Biochemist: The target is a Woeseiaceae protein containing the C-terminal domain of the HTH-type transcriptional repressor KstR2: MSRARNEGQSGMDAVLRYLRYHIDIMVGERGPIAIMSEIPSLKPAHRDEVLELSRQHSARFEAMLKCGIEDGSIAPCDVRMTGNAIMGSINWIPKWYHGDPEMAQAIARNFPEILTRGLLPRKT

The starting minibinder is: DLRRELREFRRRLRRGDGDGDDGKRIKAVLLLFLYVDPDGTVVIEVVSLNDDGSLSVEEFDLTDAPDDDELVEFYNELADAIREARRRRR

Predicted starting complex, target first:
């Protein structure tokens, strides 16, 4: 139940590392460089390819959650809804965050805990 | 290695190289994806539209980056290269 494997290998550890890196990019000096749906005038077939790649990345995050459920580091949950909630929250940061360094630190400190609190293993 | 991959990607962003190593210049960078998994893999994927109308996906493997600072430094170099290329296309 504990992380009997190496500490960098649980599903929850991977989720927390992902959140840390993704948030660091979103609030960093350069910010996000290319955000989904910022696509210029693409031909429909290329737009479909881009959307498919985006779905594949969402599916990889869902697999990460499944891995954590399997190894006991994440409580059983609807992985699609959980992934949408987490990714939606992080992808929305640029809409309201405008570069205050103290706010960046608060986001990095608080968002991972807020987003994973409901995923902690439960006792029965 | 990771620095060589970044140099090749930067070369494809510049105008004037009509037939680079894989034969394609990048017209626009469309998306970046971050990928992390429990086995320790850390990857940035970049989706680009090439001048010939095709798409490319480039993967930059950051698995051996030991901390957040090295990942962010790589991202900043990548972002700077992309933004410089966009300015040149004006």
């Amino acid at each position: 139940m504990s992380r009997a494997r190496n500490e960098g290998q649980s599903g929850m550890d991977a989720v927390l590392r992902y959140l840390r890196y993704h948030i660091d990019i979103m609030v960093g000096e350069r910010g996000p460089i290319a955000i989904m749906s910022e696509i210029p005038s693409l031909k429909p077939a290329h737009r479909d390819e881009v959307l498919e790649l985006s779905r594949q990345h969402s599916a990889r995050f869902e697999a990460m959650l499944k891995c954590g459920i399997e190894d006991g580091s994440i409580a059983p949950c609807d992985v699609r809804m959980t992934g949408n909630a987490i990714m939606g929250s992080i992808n929305w940061i640029p809409k309201w965050y405008h570069g205050d360094p103290e706010m960046a630190q608060a986001i990095a400190r608080n968002f991972p805990e807020i987003l994973t609190r409901g995923l902690l293993p439960r006792k029965t | 290695d990771l620095r060589r991959e970044l140099r090749e990607f930067r070369r494809r962003l510049r105008r004037g190289d009509g037939d680079g190593d894989d034969g394609k210049r990048i017209k626009a960078v469309l998306l970046l994806f971050l990928y992390v998994d429990p086995d320790g893999t850390v990857v940035i994927e970049v989706v680009s539209l090439n001048d010939d109308g095709s798409l490319s996906v480039e993967e930059f493997d950051l698995t051996d980056a030991p901390d957040d600072d090295e990942l962010v430094e790589f991202y900043n170099e990548l972002a700077d290269a992309i933004r410089e290329a966009r300015r040149r296309r004006r």

Where do they meet?

Structural biologist: The binder's first strand lies against target Y18, Y21, H22 and the V50–R60 stretch. Its second helix covers target I25, R30 and I33. Structures and outcomes here are all computed, with no measured affinities behind them.

Biochemist: What happens with L34->I, L55->Y and R83->V in the binder?

Structural biologist: L34 touches target Y18, Y21 and H22; L55 meets H46 and E49; R83 contacts R30 and I33. This variant is a poorer predicted binder. I34 shifts to target Y21 and I25, Y55 hydrogen-bonds to H46, and V83 disengages, probably being too short.

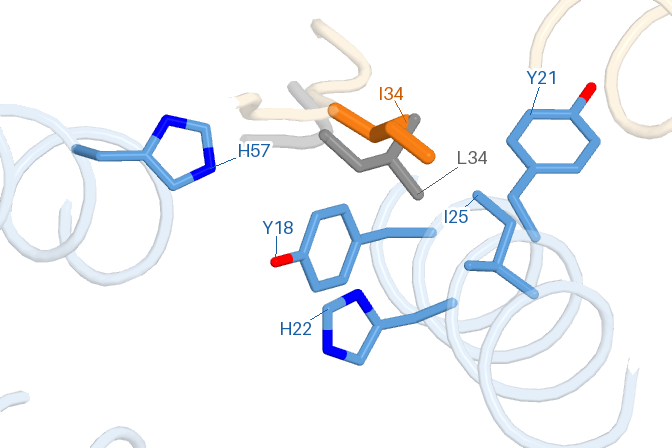
L34->I near target Y18, Y21, H22 and I25, with the old side chain gray, the new orange and the target blue. The close-ups each come from a single predicted structure, whose polar contacts are dashed; some don't hold up in repeat predictions, and the text doesn't count them.

Biochemist: And Y35->Q with G53->D?

Structural biologist: Y35 hydrogen-bonds to target R60, and G53's backbone to H46. The modelled interface improves, making this the working design. Both bonds persist, and D53 pairs with target K43, a charge match that may help.

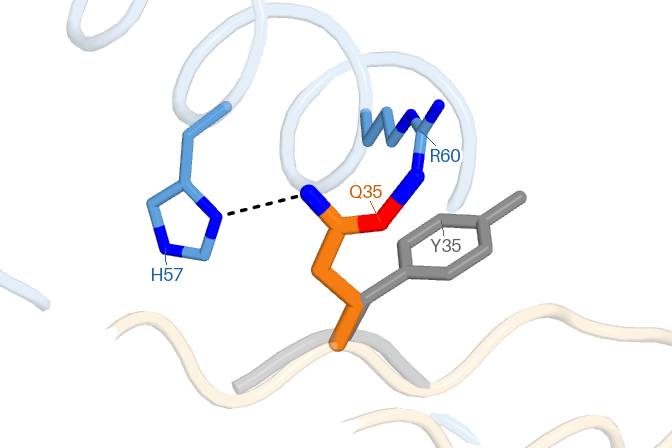
Y35->Q beside target H57 and R60.

Biochemist: What about D39->H, D80->N and I82->Y?

Structural biologist: D39's backbone bonds to target N6, D80 pairs with R30, and I82 rests against I33. The variant is inferior by the score. Y82 adds a hydrogen bond to target E38, but H39 loses N6 and neutral N80 cannot form a salt bridge, which may outweigh it.

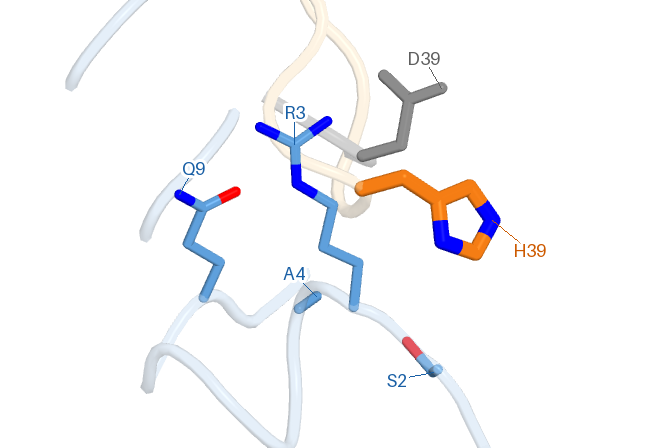
D39->H near target R3 and Q9.

Biochemist: How do L32->A, G40->A and L55->F fare?

Structural biologist: L32 grazes target I35, G40 brushes N6, Q9 and R17, and L55 meets E49. Predicted binding is far poorer. No reliable arrangement emerges, so contacts cannot explain why.

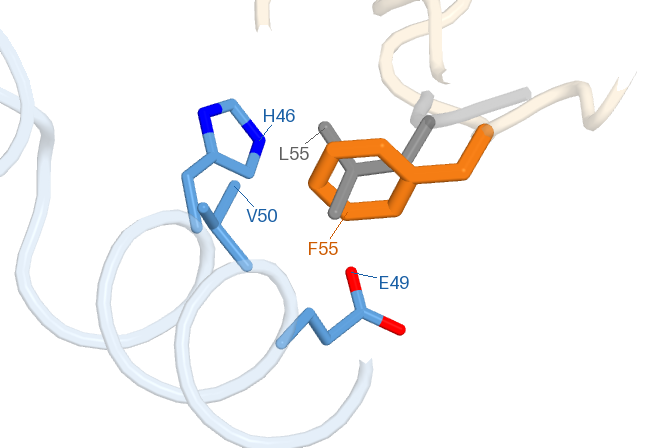
L55->F near target H46, E49 and V50.

Biochemist: And Q35->D, N76->F and R83->K?

Structural biologist: Q35 hydrogen-bonds to target R60, N76 touches R30, and R83 bonds to the R30 and P32 backbone. This is far superior by the score and becomes the working design. D35 pairs with target R60 and bonds to H57, F76 covers I25, R30 and G31, and K83 bonds to the R30–G31 backbone. Charge pairing and nonpolar burial plausibly both contribute.

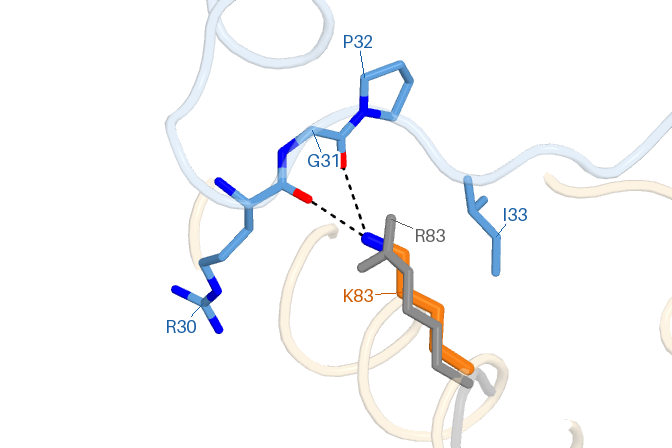
R83->K at the target's R30–I33 loop.

Biochemist: What do L55->K and R86->T do?

Structural biologist: L55 lies against target H46 and E49; R86 touches I33, bonds to A34's backbone and pairs with E38. The modelled interface deteriorates sharply. K55 only skims target E49, T86 touches E38 without a complementary charge, and binder D53 loses its polar links. Both areas seem loosened.

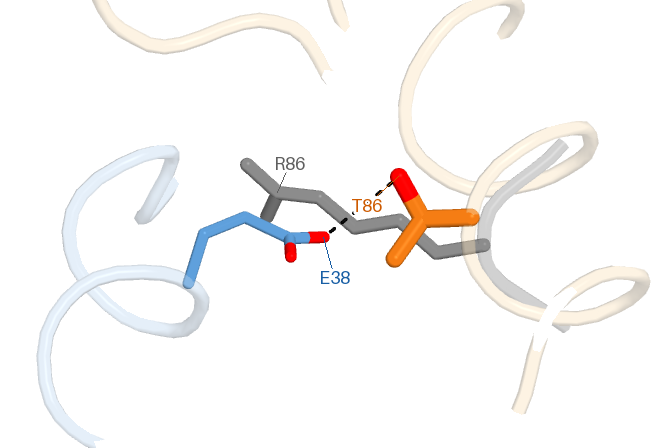
R86->T beside target E38, with the old binder laid onto the new pose.

Biochemist: And L49->M, K83->S and R86->E?

Structural biologist: L49 grazes target L42 and H46, while K83 and R86 hold the R30–A34 loop and E38. The result is a poorer predicted binder. M49 reaches target H46, but S83 loses the backbone bonds and E86 disengages, perhaps repelled by target E38.

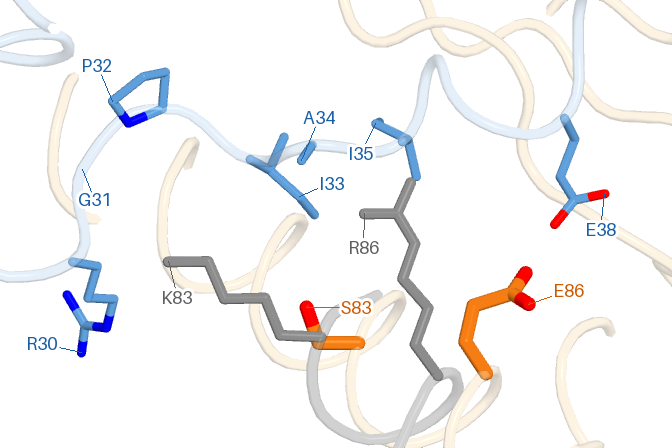
K83->S and R86->E near target R30–I35 and E38.

Biochemist: How about L34->I, V42->S and E77->Q?

Structural biologist: L34 contacts target Y21 and H22, V42 touches Y21, and E77 brushes R30. By the score, this is inferior. I34 trades target H22 for I25, and S42 leaves Y21 to bond with R17. Reduced nonpolar cover of those rings may be responsible.

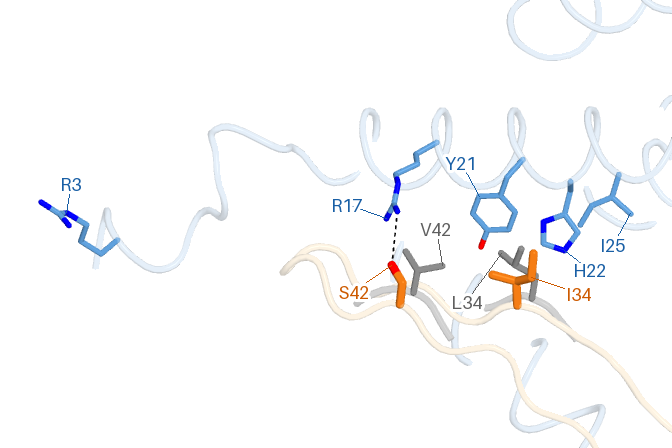
L34->I and V42->S near target R17, Y21, H22 and I25.

Biochemist: What of L30->F, L34->Y and K83->R?

Structural biologist: L30 touches target L42, L34 meets Y21 and H22, and K83 holds the loop backbone. This is a far poorer predicted binder. Those partners remain, but position 34's backbone bond to target H22 disappears, as does binder V42's contact with Y21. Tyrosine may crowd the site, though the contacts hardly explain so large a drop.

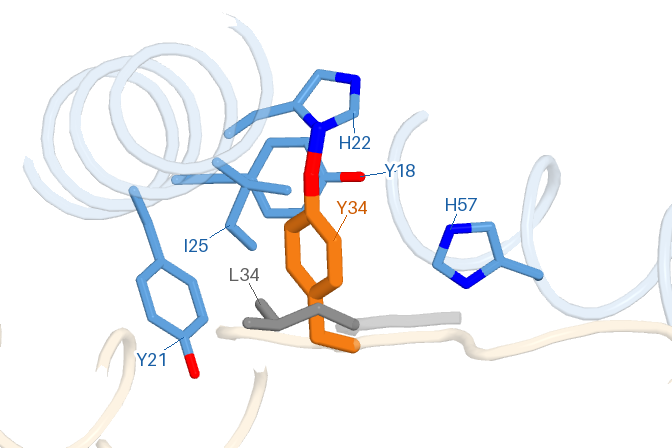
L34->Y among target Y18, Y21, H22 and I25.

Biochemist: And A28->R, L31->I and P38->V?

Structural biologist: A28 has no stable partner, L31 touches target V50, and P38 meets M64 and C67. The modelled interface improves, and this becomes the working design. R28 pairs with target E38, I31 moves to I35, and V38 adds A14. The salt bridge and fuller nonpolar packing could each help.

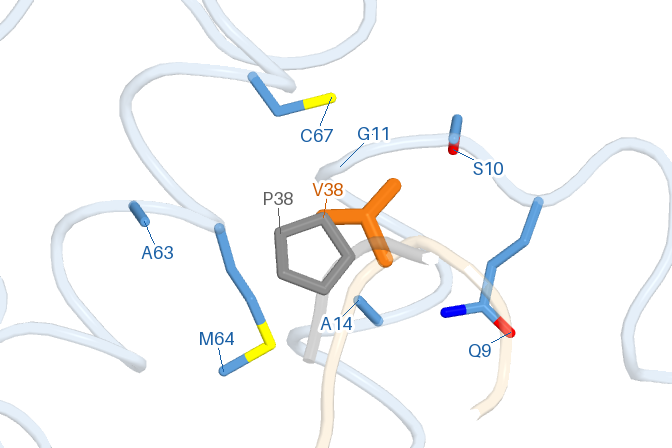
P38->V near target A14, M64 and C67.

Biochemist: What about L32->I with S54->K?

Structural biologist: L32 skims target I33 and I35; binder S54 lacks a lasting contact. Predicted binding is essentially unchanged, so the working design stays. I32 settles against target I35 and K54 remains unengaged, suggesting tolerant positions.

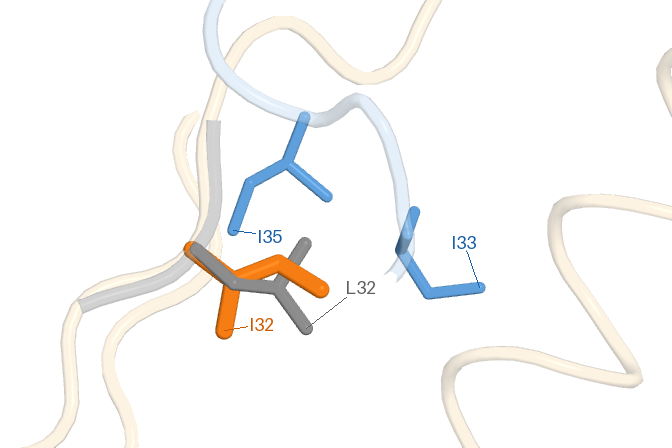
L32->I beside target I33 and I35.

Biochemist: And F33->R with V38->P?

Structural biologist: F33 spans target L53, S54 and H57; V38 covers A14, M64 and C67. The modelled interface deteriorates. R33 keeps only target H57, and P38 gives up A14, so lost hydrophobic contact is the likely cost.

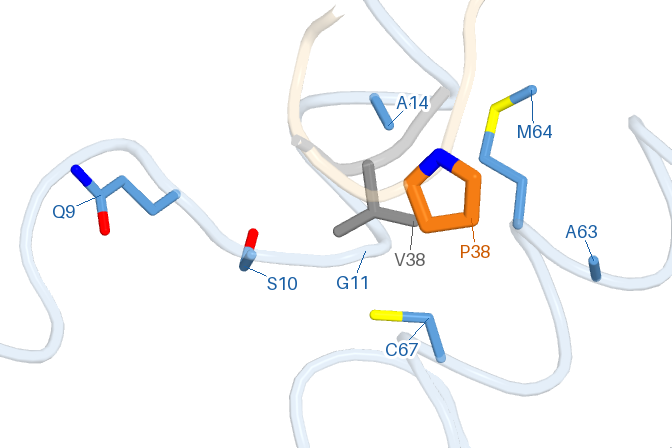
V38->P near target A14, M64 and C67.

Biochemist: How do G40->V, L55->V and D69->N compare?

Structural biologist: G40 grazes target N6 and R17, L55 meets H46 and E49, and D69 pairs with R20. The variant is far inferior by the score. V55 keeps its partners, V40 only brushes target R17, and N69 loses the salt bridge. Replacing glycine might also strain the binder's backbone.

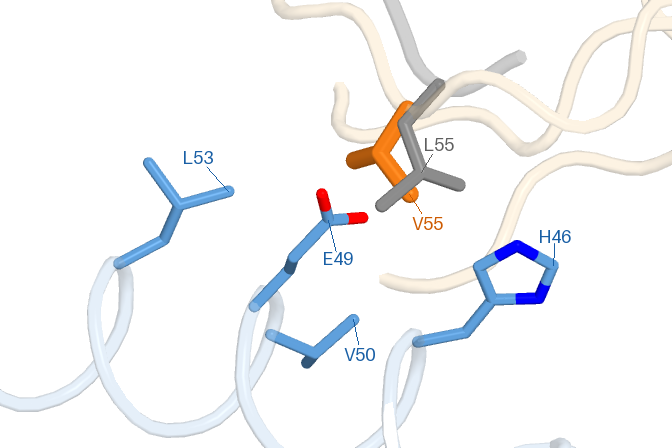
L55->V near target H46 and E49.

Biochemist: And D37->E, L71->V and V72->L?

Structural biologist: D37 skims target A14, L71 touches Y21, and V72 meets Y21 and D24. The modelled interface holds about level, and the substitutions are not kept. V71 retains target Y21, L72 adds I25, and E37 engages R17 and R60. Extra contacts evidently need not help.

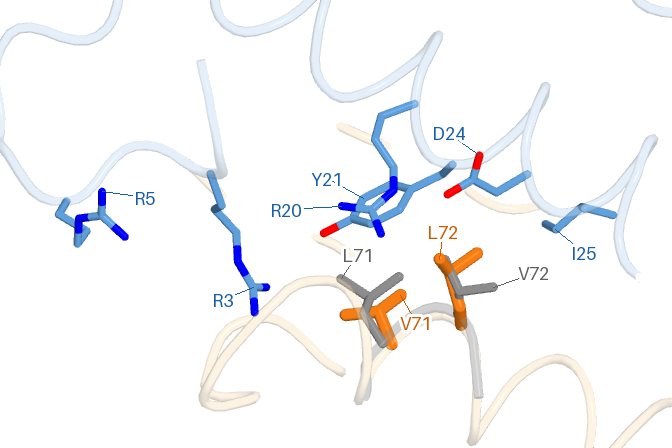
V72->L and L71->V near target Y21, D24 and I25.

Biochemist: What happens with A65->D, V72->N and Y75->L?

Structural biologist: A65 brushes target R5, V72 meets Y21 and D24, and Y75 covers I25 and P32 while bonding to I33's backbone. Predicted binding is far poorer. D65 engages target R20 and Y21, but polar N72 detaches, and L75 touches D24 and I25 without reaching the loop. The helix probably loses its seating.

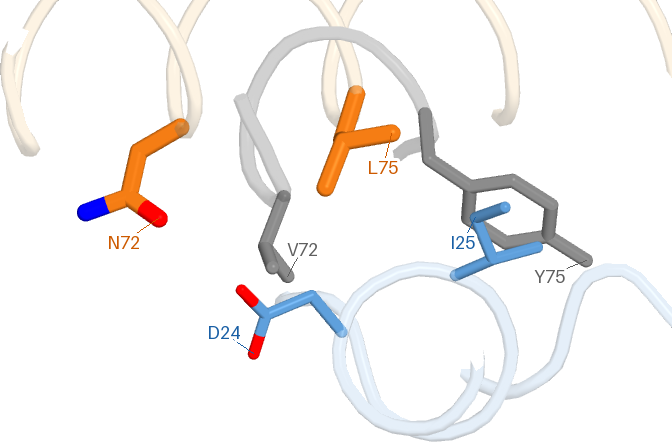
Y75->L and V72->N near target D24 and I25, with the old binder laid onto the new pose.

Biochemist: And L32->I with F76->L?

Structural biologist: L32 grazes target I33 and I35; F76 covers I25, R30 and G31. This is inferior by the score. I32 changes little, L76 keeps only target R30, and binder Y75 loses its hydrogen bond. Since L32->I appeared tolerated earlier, the missing ring is the likelier cause.

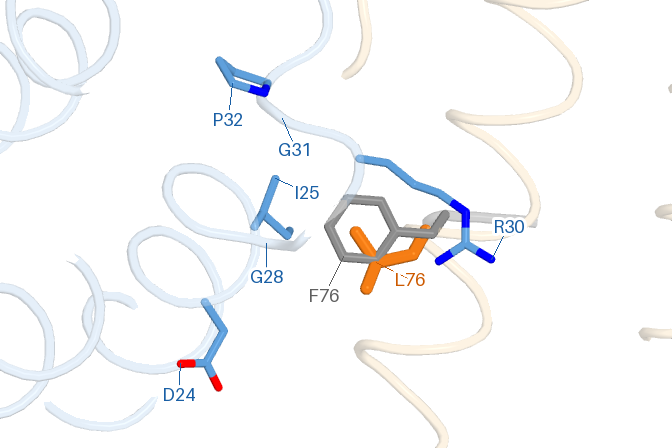
F76->L near target I25, R30 and G31.

Biochemist: Which design comes out best?

Structural biologist: The one carrying A28->R, L31->I, Y35->D, P38->V, G53->D, N76->F and R83->K. It is a far better predicted binder than the start, with a confidently modelled interface: DLRRELREFRRRLRRGDGDGDDGKRIKRVLILFLDVDVDGTVVIEVVSLNDDDSLSVEEFDLTDAPDDDELVEFYFELADAIKEARRRRR

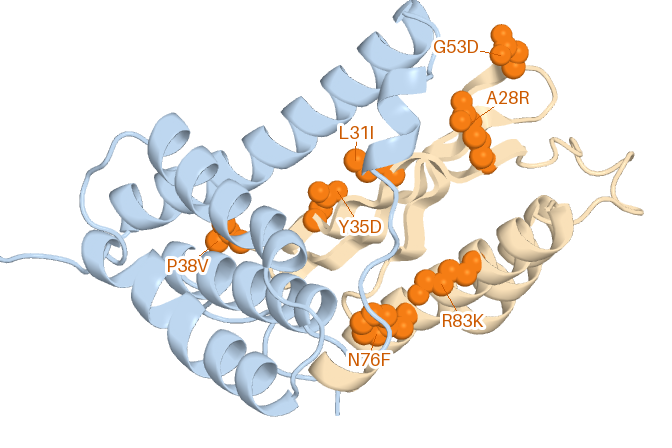
The final complex, with the target pale blue, the binder pale orange and substituted side chains as orange spheres.

Biochemist: So what does this target want?

Structural biologist: Substitutions came in groups, so individual roles are inferred. The predictions favor nonpolar binder residues against the target's helices: F33 at L53 and H57, L34 and V42 around Y21, V38 at A14, M64 and C67, and L55 at H46 and E49. Around the target's R30–A34 loop, they favor aromatic rings at binder positions 75 and 76, and long, positive hydrogen-bond donors at 83 and 86. They also favor matched charges: binder D35, D53, D69 and D80 facing target R60, K43, R20 and R30, and binder R28 facing target E38.

They argue against replacing binder L34, G40 or L55, removing those aromatic rings, shortening 83 or 86, or neutralizing the paired acids.